Engineer: The binder covers a surface of an SDR family oxidoreductase made of a β-sheet edge and the helices on either side. It is a minibinder of 75 residues.

The target sequence is: MSEQRVVLVTGGGTGIGAATARVLRTAGHQVVISGRRPEPLRRVAEETGALAHPSDVADPEAVRELVEATATAYGRLDGVVLNAGIGRGGAVGDTTAEDWEELIRTNLTGPFLLLRAAGGQQMRQR

The starting binder is: SSEELLRLLRRDLGPGWRRASVIETPAVRALVGPLRDGSLIPVVMPRDDPPFSDEEIVRILKEAHDRDYAALDAQ

Computed backbone of the complex, before any changes:
């Protein structure tokens, strides 16, 4: 039995990101979707009830804002699917595990840790 | 475990996931794997209270992958 979770899906307006958002929403989880183009995000949001937050996730500040918006909307963040929004087409295919570890450490681990601290306070804000 | 998650991903999602890896820090666990088109999907979750079991992760990713491939075939 799945417990309800809150998941951020970048690149969630198209392709496998949108498919991932649909799967998560069908399973009853809360989903925030992001991407550069608002129109595809709006379509998926209307179809699924996911929360659309247009953003350029190649920008680390935009990633931090997405995490904070998720915390504001739902009071927690349980996972992140980084789909296409960080990659640059073929450039992502050349990214090593070490490059992803650095990207995750630099851009996600910090905000994720802050969200976990805020998540312990989520009931006070909701 | 990380080894079992990778085994399931490689088995169920196909040869593109042979290069998948798990990156673990004290705070997070991140699954990193290539897509069919060469892009990567990192799935990042907290280490000490993960939202999904390994089987749930594989099921979610497989269903999303299958839906995405179905959309391409319908072109």
């Amino acid at each position: 039995m799945s417990e309800q979770r809150v998941v951020l899906v970048t690149g969630g307006g198209t392709g496998i990101g949108a498919a991932t958002a649909r799967v998560l929403r069908t399973a009853g989880h809360q989903v925030v979707i992001s991407g550069r183009r608002p129109e595809p995000l709006r379509r998926v949001a209307e179809e699924t009830g996911a929360l659309a937050h247009p953003s350029d996730v190649a920008d680390p500040e935009a990633v931090r804002e997405l995490v904070e918006a998720t915390a504001t909307a739902y009071g927690r963040l349980d996972g992140v699917v980084l789909n296409a929004g960080i990659g640059r087409g073929g450039a992502v295919g050349d990214t090593t595990a070490e490059d992803w570890e650095e990207l995750i450490r630099t851009n996600l681990t910090g905000p994720f840790l802050l969200l976990r601290a805020a998540g312990g306070q989520q009931m006070r804000q909701r | 475990s990380s080894e079992e998650l990778l085994r399931l991903l490689r088995r169920d999602l196909g040869p593109g996931w042979r290069r998948a890896s798990v990156i673990e820090t004290p705070a997070v666990r991140a699954l990193v794997g290539p897509l069919r088109d060469g892009s990567l999907i990192p799935v990042v979750m907290p280490r000490d209270d993960p939202p999904f079991s390994d089987e749930e992760i594989v099921r979610i990713l497989k269903e999303a992958h299958d839906r995405d491939y179905a959309a391409l075939d319908a072109q």

How do they fit together?

Analyst: Every structure and binding outcome here is a computed prediction, not a measurement. The binder's third strand pairs with the target's sheet, P42 and V44 making backbone hydrogen bonds to target L82 and V80. On one side, the binder's strands meet target W100 and F112. On the other, its third helix lies along target I16, A19, T20 and V23, and the preceding loop reaches target R5. Each step is compared with the current lead, the best design up to that point.

Engineer: Start with E to L at position 63. Is predicted binding increased, decreased or unchanged?

Analyst: Decreased, so the starting design remains the lead. Binder E63, in the third helix, rests against target V23. Leucine might seem a natural partner for valine, but the variant cannot be placed reliably on the target. The position may be exposed enough to prefer a polar tip.

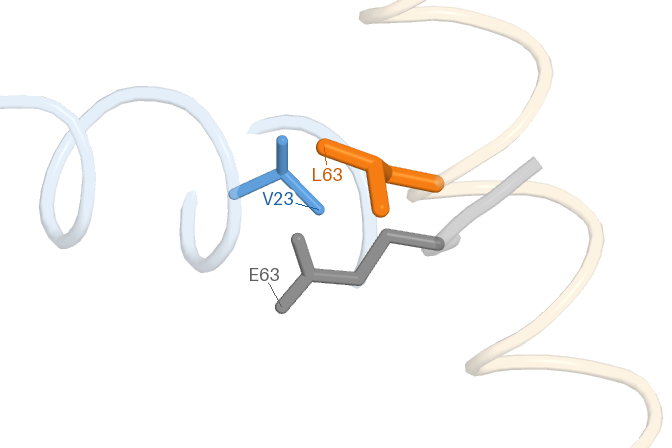
E to L at binder position 63 beside target V23, with the old side chain gray, the new one orange and target residues blue. Only one of the repeated predictions is pictured each time, with dashes for its possible hydrogen bonds; a bond that most other predictions lack is treated as absent in the text.

Engineer: Does V to I at position 32 gain or lose affinity?

Analyst: Neither; predicted affinity is conserved, and the swap is not kept. Binder V32, in the second strand, has no consistent partner, while the longer isoleucine reaches target W100. That added contact brings no evident benefit.

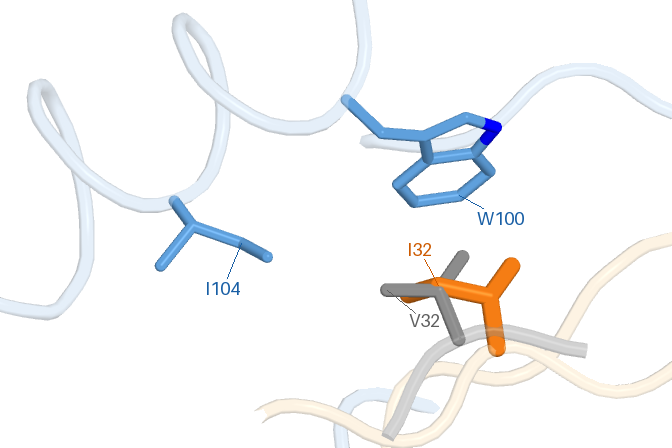
V to I at binder position 32, with target W100 and I104.

Engineer: Judge I to Q at position 60. Does binding drop?

Analyst: Yes, it is predicted to drop. Binder I60, in the third helix, sits against target V23 and L24, and with glutamine no dependable binding arrangement emerges. A polar amide is probably a poor cover for those hydrophobic side chains. Isoleucine stays.

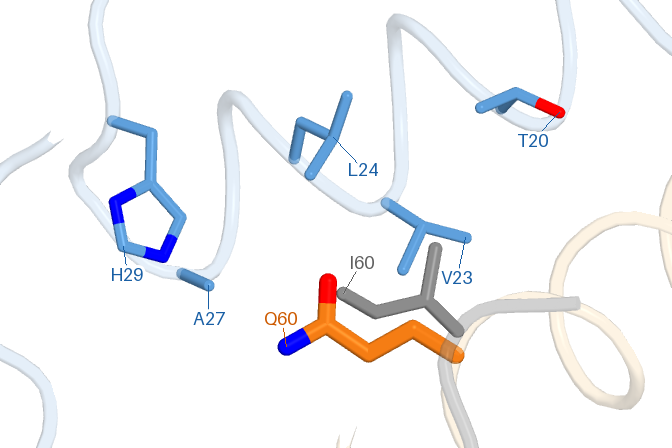
I to Q at binder position 60, overlaid on the earlier design's pose, with target T20, V23 and L24.

Engineer: Would I to L at position 41, F to R at position 52 and E to D at position 56 make the binder better?

Analyst: Probably not; it looks worse in the prediction, so none is kept. In the lead, binder I41 touches target I16, E56 only grazes target S2, and the loop residue F52 nestles among target R5, V7, L24 and H29. The variant's placement is uncertain. Putting a positive charge beside target R5 in place of a ring is a plausible cause, but the swaps are not separated.

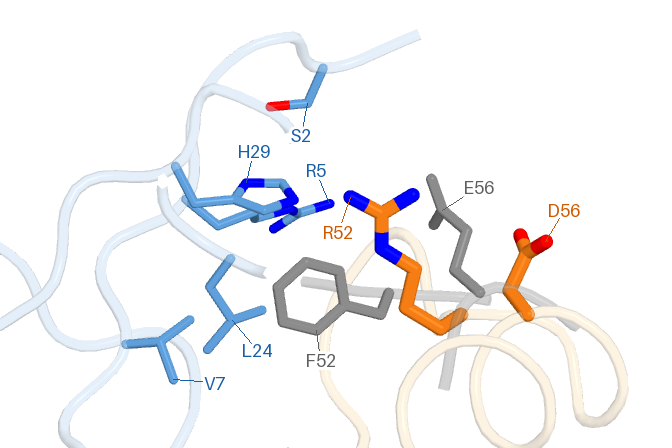
F to R at binder position 52 and E to D at position 56, with target S2, R5, V7, L24 and H29.

Engineer: In your view, does P to V at position 42 make the binder stick better?

Analyst: Yes, it greatly improves predicted binding, and this becomes the current lead. Both residues make a backbone hydrogen bond with target L82 and lie against target L82 and W100, so the contacts do not explain the gain. My inference is that the backbone matters: proline lacks an amide hydrogen and tends to distort strands, whereas valine suits the extended shape needed to pair with a sheet.

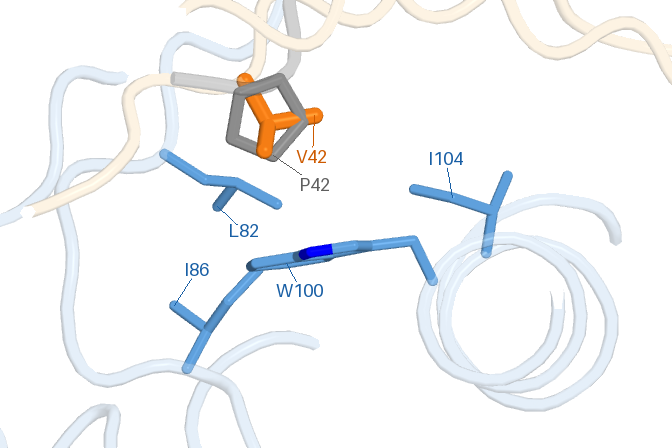
P to V at binder position 42, with target L82, I86, W100 and I104.

Engineer: I need a binder at least as good as the current lead. Does V to L at position 44 clear that bar?

Analyst: Yes, it is predicted to match the lead, though it does not replace it. Leucine preserves this strand position's backbone hydrogen bond to target V80 and adds side-chain contact with target V80 and L108. The extra bulk seems tolerated without being useful.

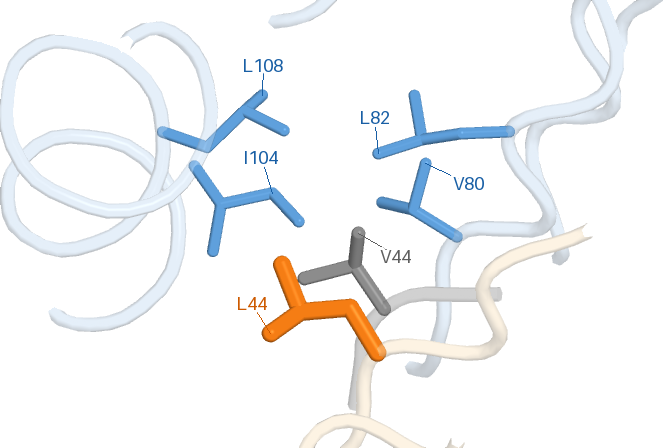
V to L at binder position 44, with target V80, L82, I104 and L108.

Engineer: Classify the combined effect of V to I at position 32, V to M at position 42 and P to L at position 46.

Analyst: Predicted binding is essentially unchanged, and the lead stands. Binder position 32 now touches target W100 with either residue. M42 retains the backbone bond to target L82 but trades target W100 for I104. Binder P46 lies against target F112 and R116, whereas leucine only brushes target L77 and D78. Binder R67 also loses target V23. Gains and losses could be cancelling.

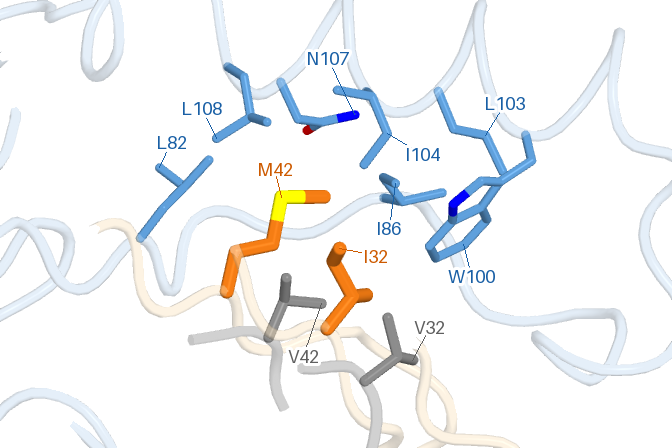
V to M at binder position 42 and V to I at position 32, with target residues including L82, W100 and I104.

Engineer: Does I to S at position 60 gain or lose affinity against the current lead?

Analyst: It loses a great deal of predicted affinity and is set aside. Where isoleucine covers target V23 and L24, the small, polar serine leaves no trustworthy complex. Together with the glutamine result, this suggests that the patch needs a hydrophobic partner.

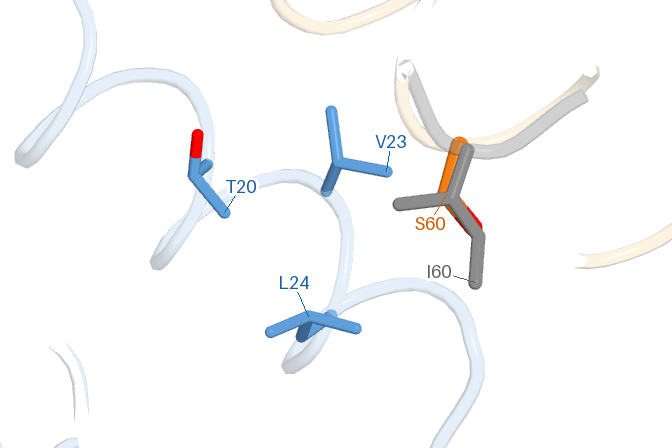
I to S at binder position 60, with target T20, V23 and L24.

Engineer: Judge D to Y at position 68. Does binding drop?

Analyst: No, it climbs in the prediction, giving a new lead. Both residues, late in the binder's third helix, lie against target G15 and I16. With the partners unchanged, the reason is uncertain, but removing a charge beside the hydrophobic I16 may help.

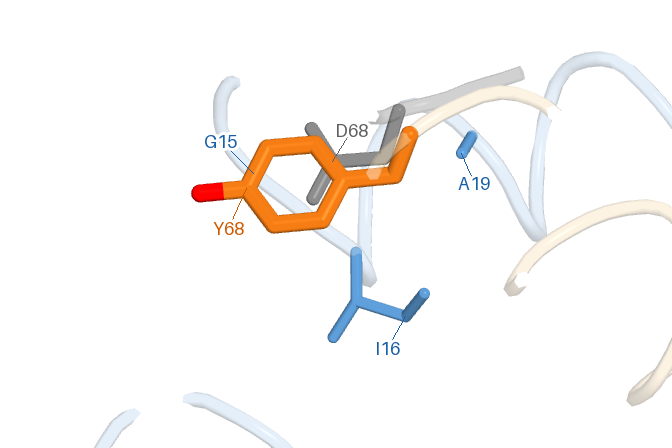
D to Y at binder position 68, with target G15, I16 and A19.

Engineer: Would F to Y at position 52 make the binder better?

Analyst: Probably not; modelled binding looks far worse, so phenylalanine stays. In the lead its ring fits among target R5, V7 and H29, while the tyrosine variant finds no convincing position. The only addition is a hydroxyl, which suggests that the pocket has little room or no partner for a polar group.

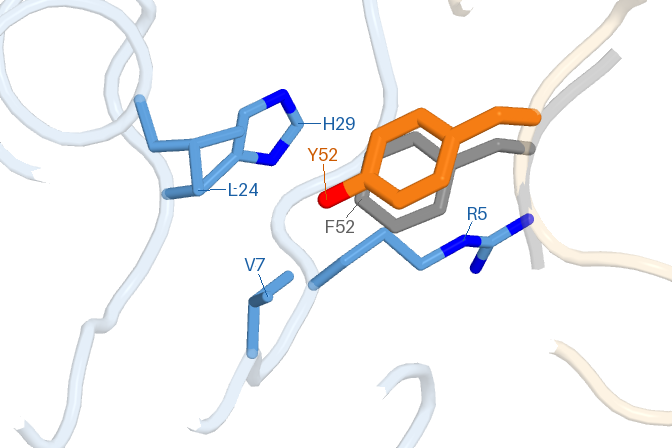
F to Y at binder position 52, with target R5, V7, L24 and H29.

Engineer: Does V to M at position 28 help the binder stick?

Analyst: No, predicted binding stays roughly where it is, and valine is retained. From the second strand, binder V28 touches target F112, and methionine extends to target I104 and T109 as well. The cost of ordering a flexible side chain may offset its reach.

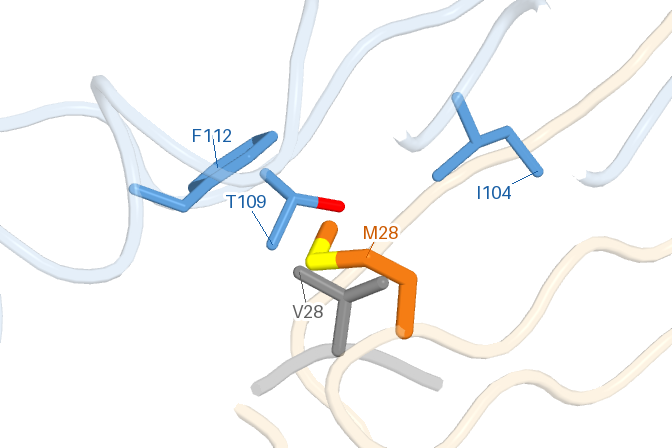
V to M at binder position 28, with target I104, T109 and F112.

Engineer: Take D to S at position 37, P to E at position 51 and I to V at position 60. Is that at least as good as the current lead?

Analyst: No, it is predicted to fall far short and is dropped. Binder position 37 has no lasting contact either way, and V60 still meets target V23 and L24. Binder P51 lies against target R5 and D78, with a backbone hydrogen bond to R5. Glutamate loses that bond and brings its negative charge near target E3. New contacts elsewhere, including a salt bridge from binder D49 to target R5, do not compensate. Repulsion and a looser loop are possible causes, though no swap is isolated.

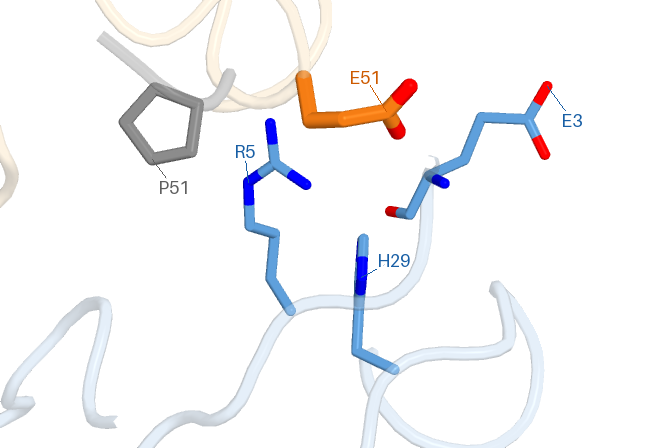
P to E at binder position 51, with the old binder overlaid on the new pose, beside target E3, R5 and H29.

Engineer: Classify G to L at position 38, V to I at position 44 and R to M at position 47: increased, decreased or unchanged binding?

Analyst: Sharply decreased, by prediction, so the lead holds. There, binder G38 skims target G93, R47 has no regular partner, and V44 bonds to the backbone of target V80 while touching target I104 and F112. The variant has no reliable placement, so its contacts cannot identify the cause. Glycine may allow a backbone shape that leucine resists.

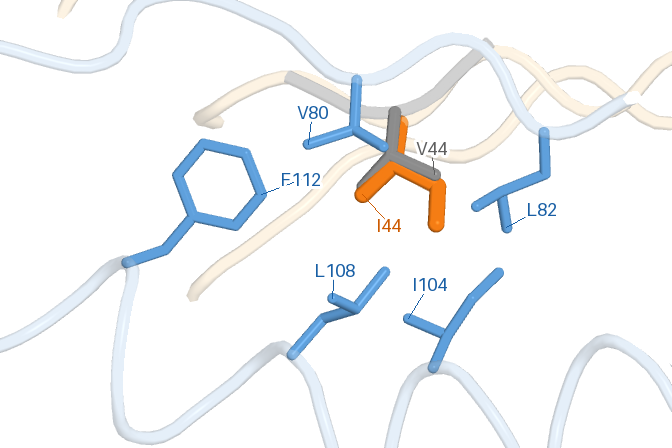
V to I at binder position 44, overlaid on the earlier design's pose, with target V80, I104 and F112.

Engineer: Does F to L at position 52 gain or lose affinity?

Analyst: It loses heavily in computed affinity and is not kept. Leucine still touches target R5 but gives up target V7 and H29. Hydrophobicity alone therefore seems insufficient. Given the tyrosine result, the pocket appears to favor the length and flat, nonpolar face of phenylalanine.

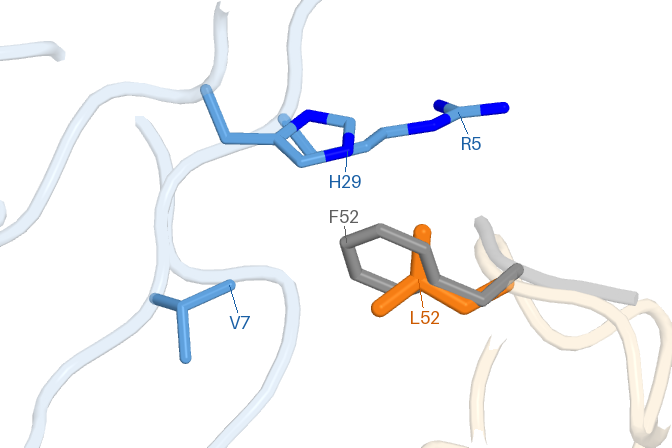
F to L at binder position 52, with target R5, V7 and H29.

Engineer: Judge L to K at position 35, H to Y at position 65 and Y to A at position 68. Does binding drop?

Analyst: No, it is expected to climb, and all three enter the current lead. Binder K35, in the second strand, keeps leucine's contact with target I16 and adds hydrogen bonds to the side chain and backbone of target N83. Binder Y65 settles against I16, which histidine hardly reaches. A68 keeps I16 but loses target G15, and binder Y69 now joins in against I16. The credit cannot be divided, but a ring at position 68 is evidently dispensable in this combination.

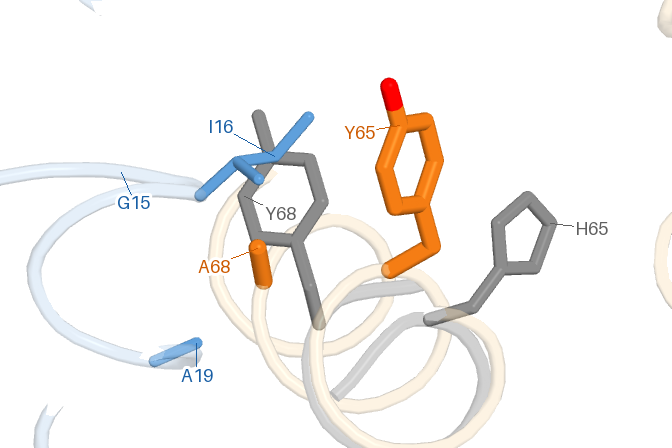
Y to A at binder position 68 and H to Y at position 65, with target G15, I16 and A19.

Engineer: Would D to W at position 48 make the binder better?

Analyst: Probably not; the prediction looks much worse, and aspartate stays. Binder D48, in the loop after the third strand, only grazes target R116. Tryptophan lies against target L115, and the binder as a whole sits differently. The large ring may favor another arrangement at the expense of the existing interface.

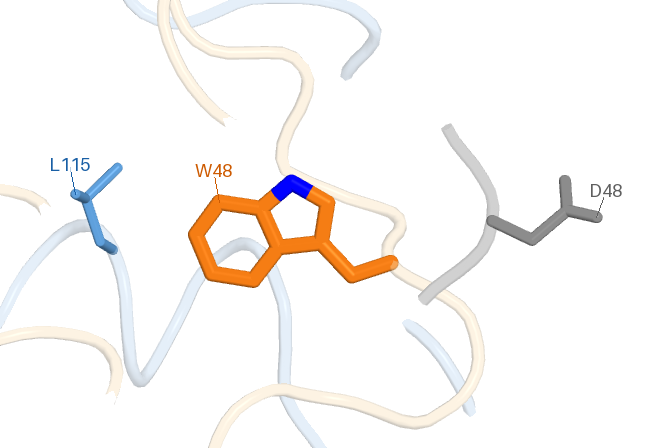
D to W at binder position 48, with the old binder overlaid on the new pose, beside target L115.

Engineer: What is your view of Y to L at position 69? Does the binder stick better?

Analyst: No, it makes predicted binding worse, so tyrosine remains. Binder Y69 reaches from the third helix to target I16, while leucine makes no stable contact. Binder I41 picks up I16, apparently without making up the loss. The longer aromatic side chain probably spans a gap that leucine cannot.

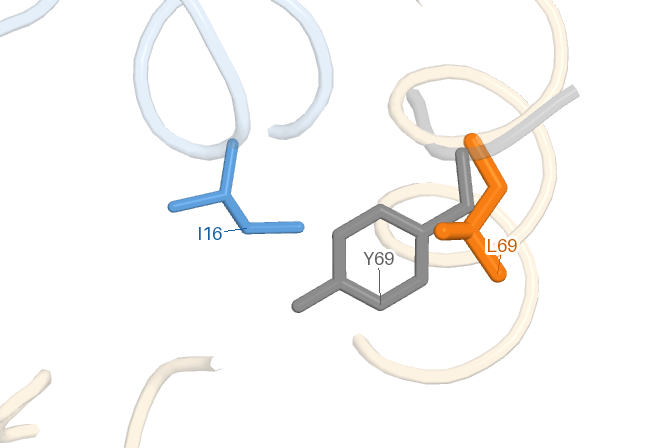
Y to L at binder position 69, with target I16.

Engineer: The bar is still the current lead. Do A to Q at position 30, V to I at position 44 and A to L at position 64 clear it?

Analyst: No, they fall far short in the prediction and are discarded. Binder Q30 loses alanine's faint contact with target I104. I44 keeps the backbone bond to target V80 but shifts from target L108 to L82, and L64 meets target A19 and T20 as alanine does. Elsewhere, binder I23 loses target W100 and binder I60 loses target V23, so added bulk may be prying the surfaces apart. Isoleucine at position 44 appears in both this loss and an earlier one, but never alone.

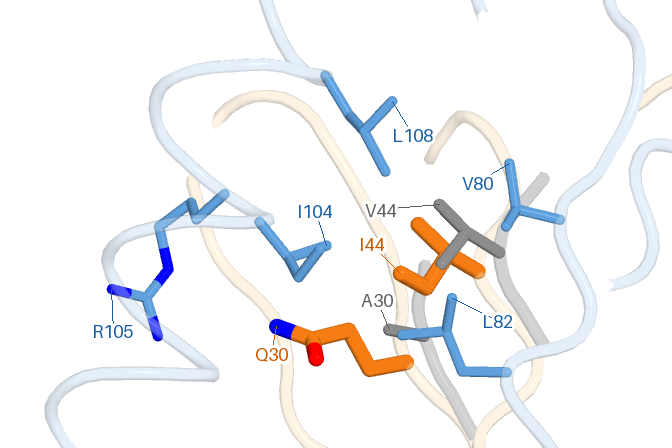
V to I at binder position 44 and A to Q at position 30, with target V80, L82, I104 and L108.

Engineer: Classify the effect of K to Q at position 35.

Analyst: Predicted binding is about unchanged, so lysine stays. Glutamine keeps the contact with target I16 and a hydrogen bond to target N83, losing the bond to that residue's backbone. Neither that bond nor the positive charge appears essential.

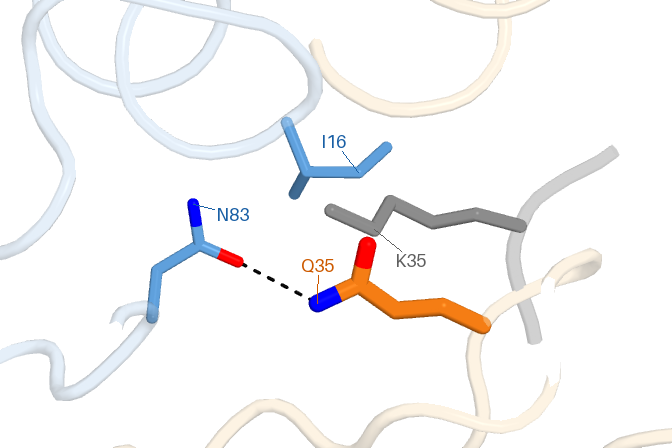
K to Q at binder position 35, with target I16 and N83.

Engineer: Which design comes out best overall?

Analyst: The one carrying P to V at position 42, L to K at position 35, H to Y at position 65 and, by way of tyrosine, D to A at position 68. It is predicted to bind far better than the start, with a confidently modelled interface.

Its sequence is: SSEELLRLLRRDLGPGWRRASVIETPAVRALVGPKRDGSLIVVVMPRDDPPFSDEEIVRILKEAYDRAYAALDAQ

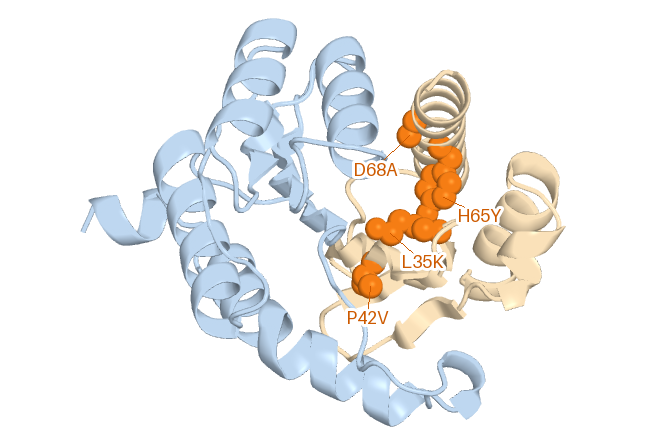
The whole final complex, with the target pale blue, the binder pale orange and side chains that differ from the start as orange spheres.

Engineer: So what does this target want from a binder?

Analyst: The predictions favor a regular strand paired with target V80 and L82, with hydrophobic, strand-friendly residues such as valine at binder positions 42 and 44. They favor phenylalanine at position 52, among target R5, V7, L24 and H29, and a hydrophobic residue like isoleucine at position 60, over target V23 and L24. Around target I16, they favor tyrosine at position 69 and the combination of binder Y65, A68 and a side chain at position 35 that can hydrogen-bond to target N83.

They argue against proline at binder position 42, polar residues at 60, even conservative swaps at 52, leucine at 63 or 69, and tryptophan at 48. Less certainly, because these come only in combinations, they discourage negative charge at 51 and extra bulk at 64. Larger hydrophobic side chains at 28, 32 or 44 can touch more of the target, but bring no predicted gain.